Editing a minibinder against an endonuclease

The starting design is a 63-residue minibinder, two helices joined by a loop, set against an endonuclease. Its first helix lies across strands and helices of the target and supplies most of the interface, while its second meets a helix near the end of the target sequence. The structures and binding outcomes here are all model predictions, and experiments might show something different.

Target sequence: MEENKHIVYMLKCKDNTFYTGYTNDLEHRLKMHKEGKGAKYTRGRGPFQVVYIEKHEEKQKAMQREYQIKQLSRIEKIQLIRNWLKEVIQNENTKEL

Starting design: HSPKERRMLKIIALAVLNAAKTILEIDGRSLKRAKRNKSEVKKMEESVRLYRKAVRKAKRLLQ

Predicted structure:
Amino acid sequence: MEENKHIVYMLKCKDNTFYTGYTNDLEHRLKMHKEGKGAKYTRGRGPFQVVYIEKHEEKQKAMQREYQIKQLSRIEKIQLIRNWLKEVIQNENTKEL
Amino acid sequence: HSPKERRMLKIIALAVLNAAKTILEIDGRSLKRAKRNKSEVKKMEESVRLYRKAVRKAKRLLQ
């Protein structure tokens, strides 16, 4: 069921670093990043590419997950993205993810 | 699908495309640097094949 979900996401910044964020409205949040109105960390680091999306039913779980992902090293963040792509491929009966 | 769901699906598909491209670029550079280590080369080549499959799925989702 896909209403206003709690989203943890990662952006690839211009300098190839990763930014992790939380939102309940990803489309609006990505627009804010594009316009330079996103986070202090992302100011001046555009353009951005969203490279990871994780959905949660509860805000508290999403924010805990955001914190956990922020603590990962670059190598660990890359592995998280690889695992997500593997899941996308393995869910071949799902057109929507 | 509602209009909101369709917009979210497009964002997810774009995220998959961006992610696959990013991983291919990273693994491609590592492959070039790791040519002397045969087990690392095989591991990276498997990753490239996996990510090409992910790119195909993401393109289907964008349709």
């Amino acid at each position: 069921m896909e209403e206003n979900k709690h989203i943890v996401y990662m952006l690839k910044c211009k300098d190839n670093t990763f930014y992790t964020g939380y939102t309940n409205d990803l489309e609006h949040r990505l627009k804010m990043h594009k316009e330079g109105k996103g986070a202090k960390y992302t100011r001046g680091r555009g353009p951005f590419q969203v490279v990871y999306i994780e959905k949660h039913e509860e805000k508290q779980k999403a924010m805990q997950r955001e914190y956990q992902i922020k603590q990962l090293s670059r190598i660990e963040k890359i592995q998280l993205i690889r695992n997500w792509l593997k899941e996308v491929i393995q869910n071949e009966n799902t057109k929507e993810l | 699908h509602s209009p909101k769901e369709r917009r979210m699906l497009k964002i997810i598909a774009l995220a998959v495309l961006n992610a696959a491209k990013t991983i291919l670029e990273i693994d491609g550079r590592s492959l070039k640097r790791a040519k002397r280590n045969k087990s690392e080369v095989k591991k990276m080549e498997e990753s490239v094949r996996l990510y090409r499959k992910a790119v195909r799925k993401a393109k289907r989702l964008l349709q």

Along the binder's first helix, Ile11 rests against target Leu26 and Glu27, and binder Ala15, Val16, Ala19 and Ile23 cover a hydrophobic surface that includes target Val50, Ile81, Trp84 and Leu85. Salt bridges flank this strip, joining binder Arg7, Glu25 and Asp27 to target Glu27, Lys12 and Arg82, respectively. On the second helix, binder Leu50, Lys53 and Ala54 gather around target Ile89, and binder Lys57 hydrogen bonds to the target backbone nearby. Each variant edits the working design, meaning the best binder so far, and is compared with it.

1. Is binding up, down or flat after Ala19→Met and Thr22→Met? Far down, by prediction, so the starting design stays. Binder Met19 keeps the alanine's contacts with target Val51 and Trp84 but trades Leu85 for Ile81. Binder Met22 still meets target Lys12 and adds Phe18 and Ile81. Meanwhile binder Ala15 loses target Trp84, and binder Ala20 loses target Leu85. The longer side chains may prop the helix away from the surface, though their separate effects are unknown.

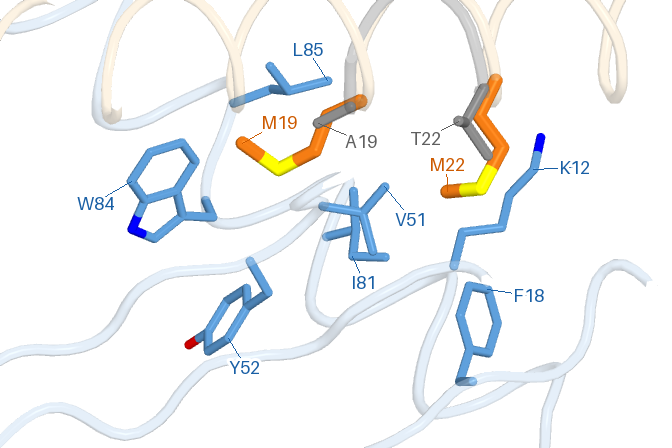
Ala19→Met and Thr22→Met, with old side chains in gray, new ones in orange, and target residues including Lys12, Phe18, Ile81 and Trp84 in blue. In every panel, a dashed line is a polar contact in that particular model; the text follows the consensus of the predictions, so the two can differ.

2. Does Ile11→Gly leave affinity intact? No, predicted affinity drops, and the isoleucine stays. Binder Ile11 lies against target Leu26 and Glu27, whereas glycine only grazes target Ile53. Binder Arg7 also stops nestling against target Glu27. Glycine has no side chain to bury and makes helices less stable, and either could account for the loss.

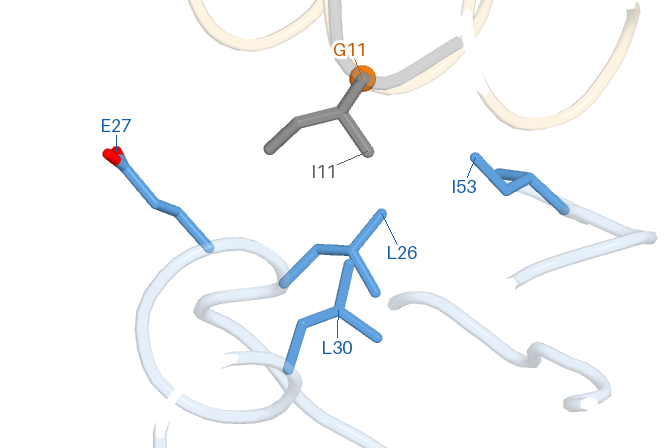
Ile11→Gly with target Leu26, Glu27, Leu30 and Ile53.

3. Is there any binding benefit from Lys4→His with Ala19→Ile? None; the pair is a large predicted liability and is dropped. Beforehand, binder Lys4 only brushes target Glu3, while binder Ala19 sits against target Val51, Trp84 and Leu85. The variant cannot be placed reliably on the target, so its contacts are unknown. A branched isoleucine may crowd the alanine's site, but the histidine could also contribute.

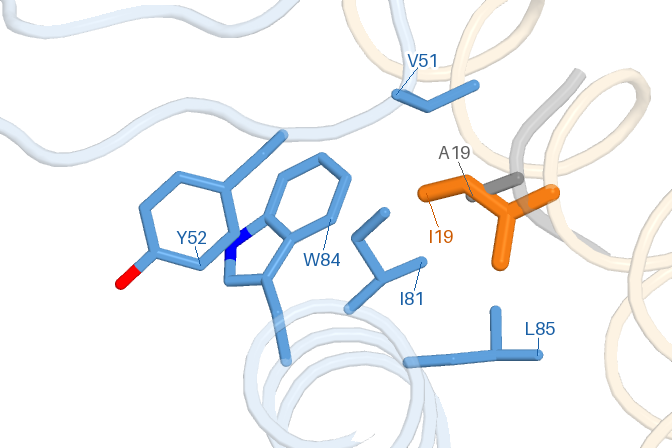
Ala19→Ile with target Val51, Tyr52, Ile81, Trp84 and Leu85.

4. After Arg6→Leu, does the binder hold the target more or less avidly? More avidly, the model suggests, and this becomes the working design. Neither side chain makes lasting contact with the target. Elsewhere binder Val16 loses target Trp84, binder Ala19 loses target Leu85, and binder Arg29 comes near the similarly charged target Arg74. None of this explains the gain. Removing a positive charge near the start of the helix may steady the binder itself.

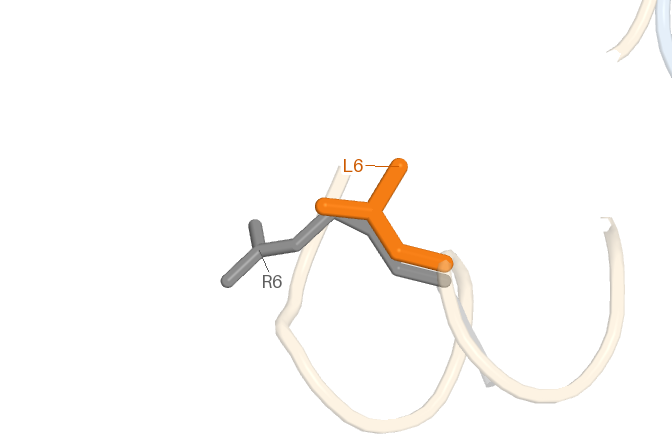
Arg6→Leu, with no target residue close enough to be drawn.

5. Is the variant with Leu9→Ala and Glu25→Phe better, worse or the same as the working design? Worse for predicted binding, so neither edit is kept. Binder position 9 only skims the target's tail, at Lys95 before and Leu97 after. Binder Glu25 gives up its salt bridge to target Lys12, and the phenylalanine finds no steady partner. Losing that charge pair is a plausible cause, although the edits are not tested apart.

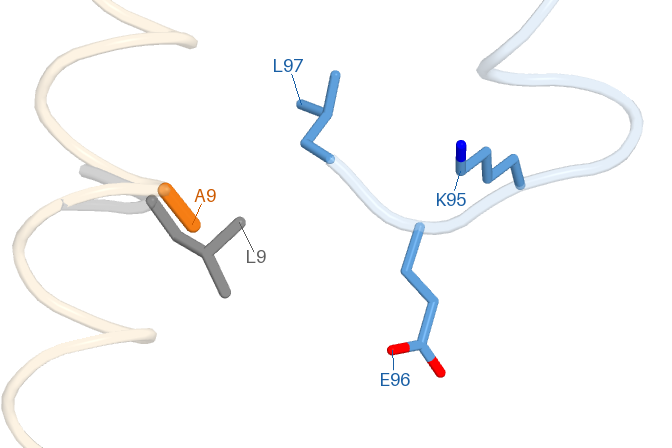
Leu9→Ala with target Lys95, Glu96 and Leu97.

6. Up, down or flat: where does binding go after Val16→Ala and Asp27→Glu? Down, in the model, and the pair is set aside. Binder Val16 leans on target Leu85, while alanine scarcely reaches target Trp84, Leu85 and Val88. Binder Glu27 preserves the salt bridge to target Arg82 with a longer side chain. Farther off, binder Lys53 loses target Ile89. This variant alone cannot show which edit is costly.

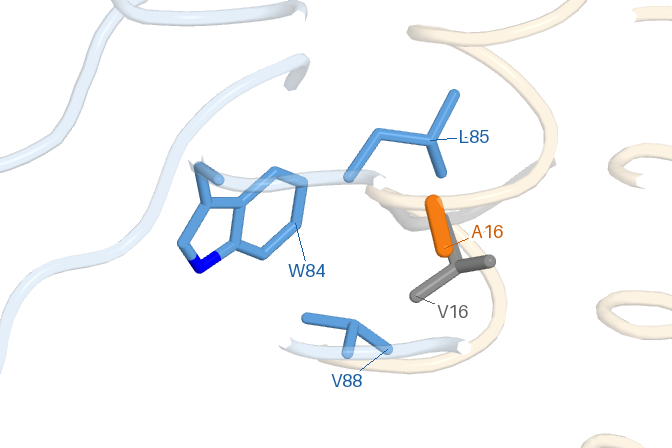
Val16→Ala with target Trp84, Leu85 and Val88.

7. Does Glu5→Arg leave the binder's affinity intact? No, computed affinity falls, so the glutamate stays. Neither residue engages the target steadily, although binder Arg7 loses its packing against target Glu27 and binder Ile11 loses target Leu30. The cause may be indirect: glutamate suits the partial positive charge at the start of a helix, whereas arginine adds positive charge there, beside binder Lys4 and Arg7.

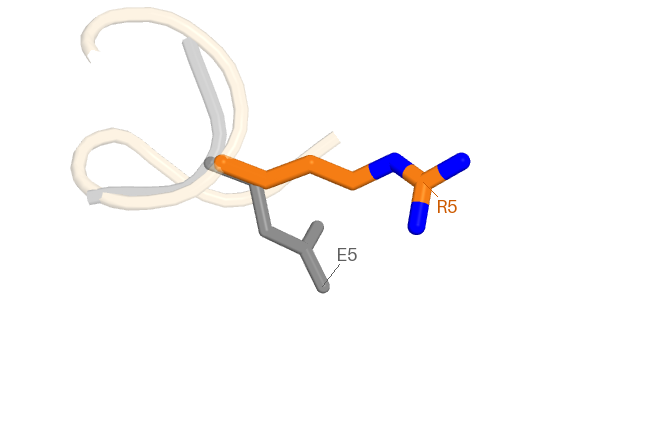
Glu5→Arg, with no target residue near enough to appear.

8. Does any binding benefit come from Ala15→Leu with Thr22→Gln? None; predicted binding is far worse, and both edits are discarded. Binder Leu15 keeps the alanine's contacts with target Val50, Ile53 and Trp84 and adds Val51 and Tyr52. Binder Gln22 hydrogen bonds to target Lys12 but gives up Phe18. The binder also shifts, and its Met8 and Ile11 lose target Leu26. Extra bulk seems to buy local contacts at the expense of the overall fit.

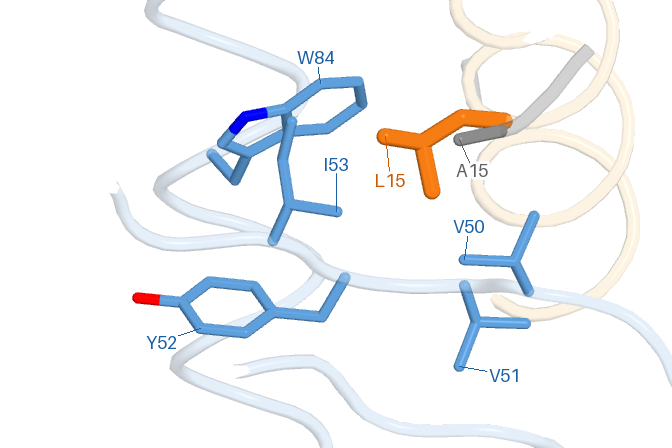
Ala15→Leu with target Val50, Val51, Tyr52, Ile53 and Trp84.

9. After Lys57→Ala, is the target bound more or less avidly? Less avidly, by prediction, so the lysine remains. Binder Lys57 lies along target Val88 and Ile89 and hydrogen bonds to the backbone of target Asn91. Alanine touches only target Glu92. Lysine probably suits this spot because its hydrocarbon stem covers nonpolar side chains while its amino group reaches backbone oxygens near the end of the target helix.

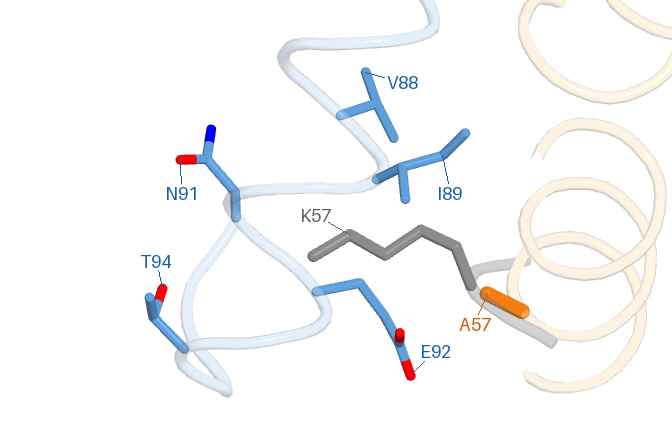
Lys57→Ala with target Val88, Ile89, Asn91 and Glu92.

10. Is the Ser30→Ala variant better, worse or the same as the working design? Worse in modelled binding, and the serine is retained. Binder position 30 has no settled target contact in either form. Elsewhere binder Ile11 loses target Leu30, while binder Val16 gains target Trp84 and Val88. These mixed changes do not explain the result.

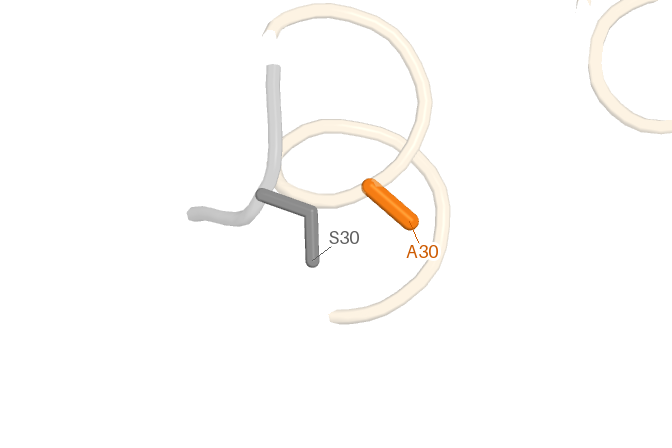
Ser30→Ala, with no target residue close enough to be shown.

11. Is binding up, down or flat after Ile26→Gln and Asn37→Lys? Up, by prediction, and both edits join Leu6 in the working design. Binder Gln26 rests on target Ile78 as the isoleucine did, and binder position 37, in the loop, has no steady target contact before or after. The contacts therefore leave the gain unexplained. Glutamine may suit a partly exposed edge of the interface, but neither edit can be credited alone.

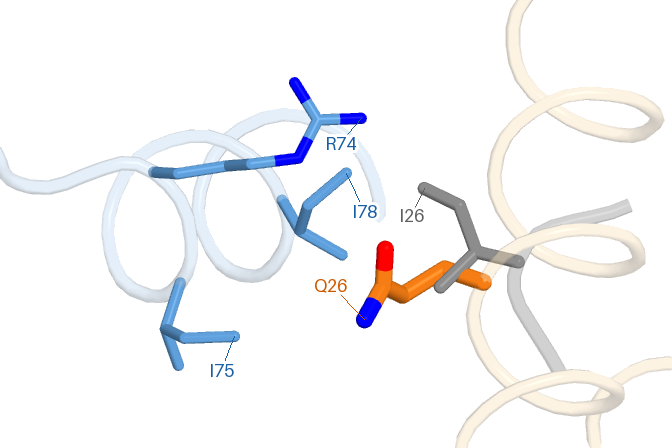
Ile26→Gln with target Arg74, Ile75 and Ile78.

12. Do Glu5→Arg and Val16→Ala together leave affinity intact? No, predicted affinity drops sharply, and the working design stands. Binder position 5 still has no regular partner, and shortening binder Val16 reduces its contact with target Leu85 to a light touch. Binder Leu50 also loses target Lys86. Each edit has appeared in an earlier losing variant, so either could be contributing.

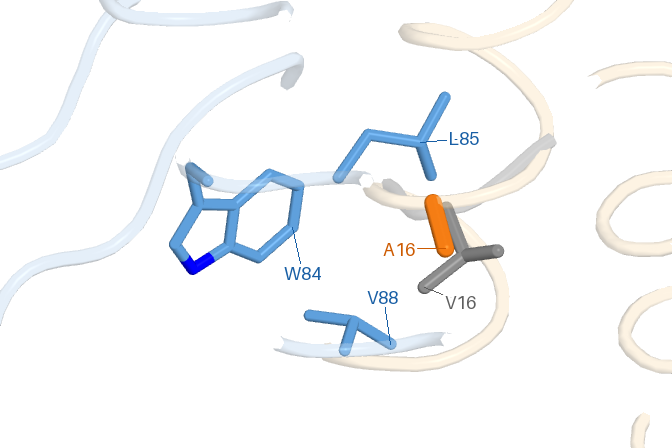
Val16→Ala beside target Trp84, Leu85 and Val88.

13. Is there any binding benefit from Val16→Ala alone? No benefit and no clear harm are predicted, so the valine stays. The alanine again loosens the contact with target Leu85, but binder Ala19 now meets that leucine, and binder Gln26 and Ser47 hydrogen bond to target Arg74 and Arg82, respectively. These gains may offset what is lost. The result points toward Glu5→Arg as the main problem in variant 12.

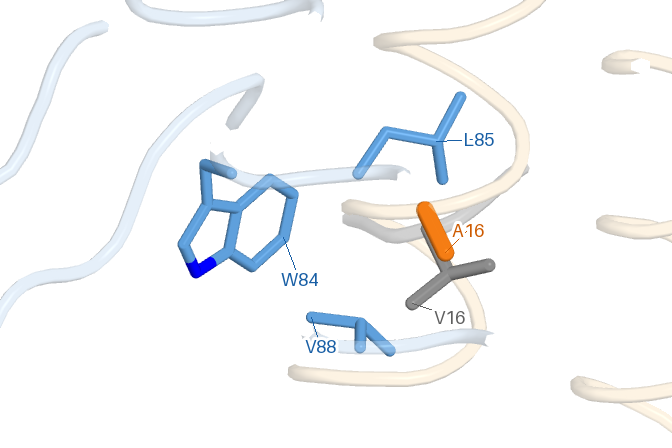
Val16→Ala and the target's Trp84, Leu85 and Val88.

14. After Glu5→Arg alone, does the present working design bind more or less avidly? Far less avidly, the model indicates, and the edit is rejected. It is thus enough to cause a large predicted loss without Val16→Ala. Neither side chain holds a target residue, and contacts elsewhere are mixed: binder Lys53 loses target Ile89, while binder Ala19 gains target Val51 and Leu85. An effect on the binder's own helix remains a reasonable guess.

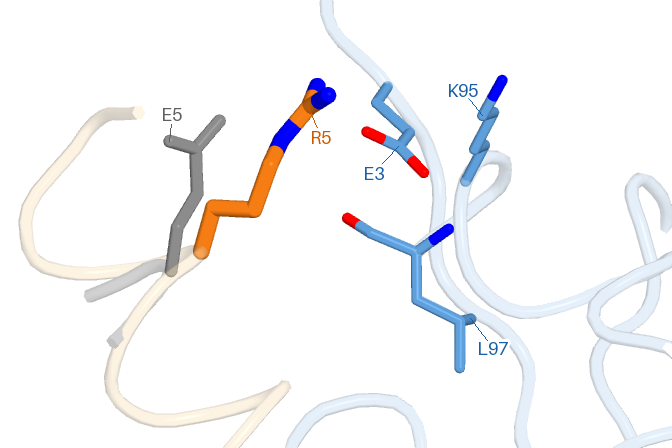
Glu5→Arg with target Glu3, Lys95 and Leu97.

15. Is the variant with Glu5→Arg and Lys35→Glu better, worse or the same as the working design? Far worse in predicted binding, so neither edit carries forward. Neither position contacts the target consistently, and the interface offers no explanation. The loop edit cancels the net charge added at binder position 5 without rescuing the design, which suggests that the local setting of Glu5 matters more than total charge.

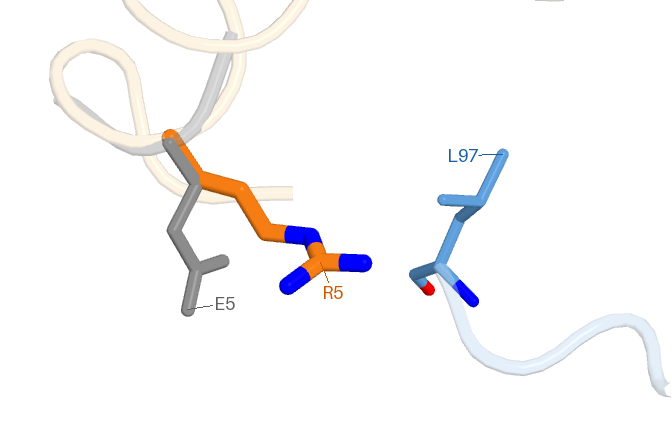
Glu5→Arg with target Leu97.

16. Up, down or flat: how does binding move after Ala54→Lys and Lys57→Glu? Far down, as computed, and both edits are dropped. Binder Lys57 hydrogen bonds to the backbone of target Val88 and lies against Val88, Ile89 and Glu92; glutamate keeps none of this. Binder position 54 goes from brushing target Leu85 and Ile89 to brushing Glu92, and the binder shifts. Glutamate cannot donate the lost hydrogen bond and may be repelled by target Glu92, though the bulkier binder Lys54 could share responsibility.

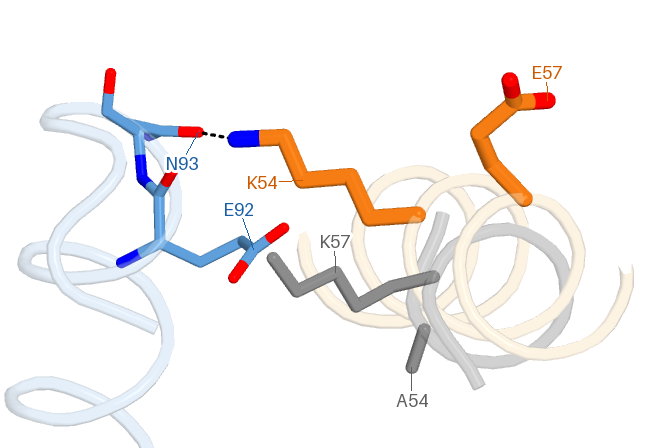
Lys57→Glu and Ala54→Lys with target Glu92 and Asn93, the old binder laid onto the new pose.

17. Does Leu50→Lys leave affinity intact? No, modelled affinity falls steeply, and the leucine is kept. Binder Leu50 fits against target Leu85, Lys86 and Ile89, whereas lysine makes only glancing contact with Ile89. Binder Lys53 also loses target Ile89. The edit probably removes a hydrophobic anchor for the second helix while bringing positive charge toward target Lys86.

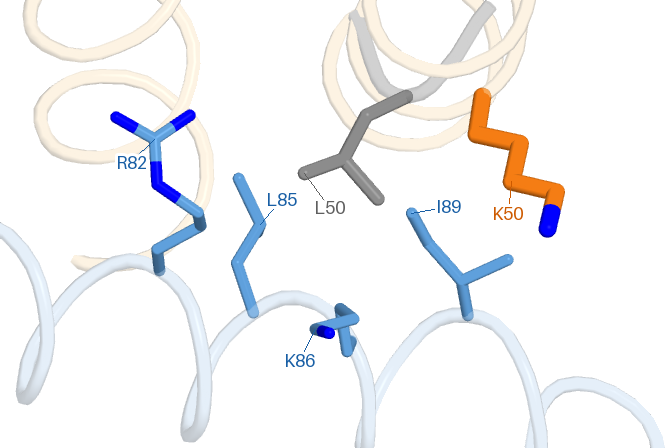
Leu50→Lys with target Arg82, Leu85, Lys86 and Ile89.

18. Does Lys53→Glu bring any binding benefit? None; it is a severe predicted liability, so the lysine stays. Both side chains rest against target Ile89, and the contacts do not account for the difference. Charge may: the target's nearby Glu92 and Glu96 could favor a positive residue here even without a salt bridge.

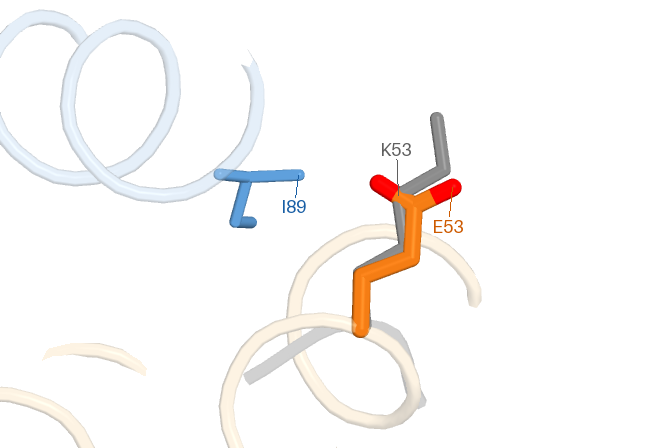
Lys53→Glu with target Ile89.

19. After Ala19→Leu and Thr22→Met, does the binder hold the target more or less avidly? Much less avidly, by prediction, and the pair is not kept. Binder Leu19 adds target Val51, Ile81 and Leu85 to the alanine's contact with Trp84. Binder Met22, however, loses the threonine's contact with target Phe18, and binder Asn18 loses its hydrogen bond to the backbone of target Val50. As in variant 1, larger side chains may disturb the close seating of their neighbors.

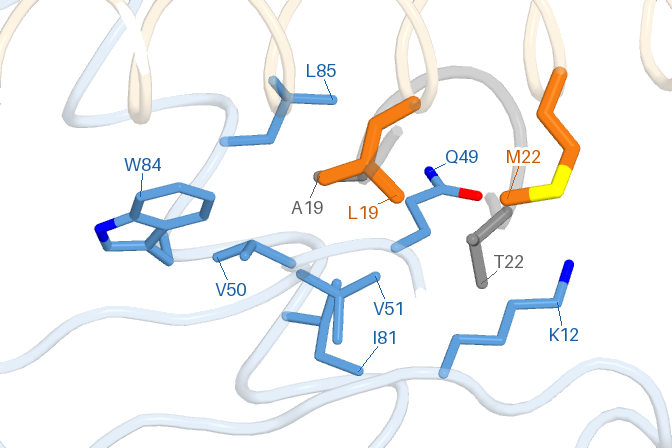
Ala19→Leu and Thr22→Met with target residues including Lys12, Val50, Val51, Ile81 and Trp84.

The best design overall is variant 11, which carries Arg6→Leu, Ile26→Gln and Asn37→Lys and is predicted to bind far better than the start. Its interface is modelled with confidence, although binder Arg29 and Lys43 sit near like charges on the target, Arg74 and Arg82.

Final design: HSPKELRMLKIIALAVLNAAKTILEQDGRSLKRAKRKKSEVKKMEESVRLYRKAVRKAKRLLQ

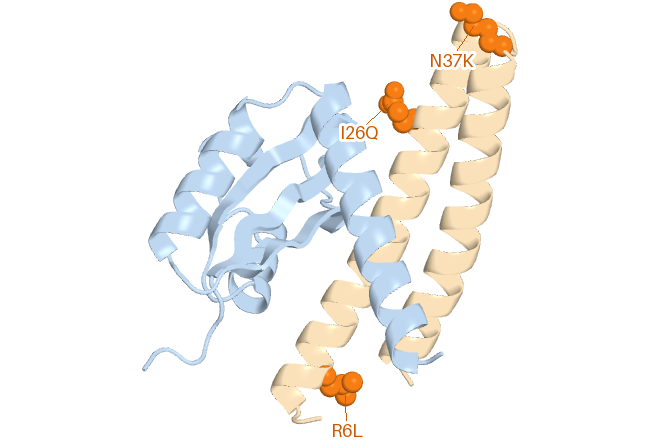
The whole final complex, with the target in pale blue, the binder in pale orange and the side chains that differ from the start as orange spheres.

For this target, the predictions favor a first helix that lies close against the hydrophobic surface. Binder position 11 is best served by a substantial nonpolar side chain against target Leu26 and Leu30. Alanines at binder positions 15 and 19 fit over target Trp84, with a compact binder Thr22 beside target Phe18. Every variant that enlarges these three positions fares far worse, though each carries two edits. Binder position 16 accepts valine or alanine in the final design. Around this core, the favored design keeps the salt bridges of binder Arg7, Glu25 and Asp27 and the hydrogen bond from binder Asn18 to the target backbone.

On the binder's second helix, the predictions favor a hydrophobic Leu50 against target Leu85 and Ile89, and lysines at binder positions 53 and 57, the latter reaching the target backbone. Away from the core, they favor binder Glu5 and Leu6, and Gln26 with Lys37 as a pair, for reasons the contacts do not reveal. They argue against giving the binder glycine at 11, a bulkier middle to its first helix, lysine at 50, acidic residues at 53 or 57, or arginine at 5.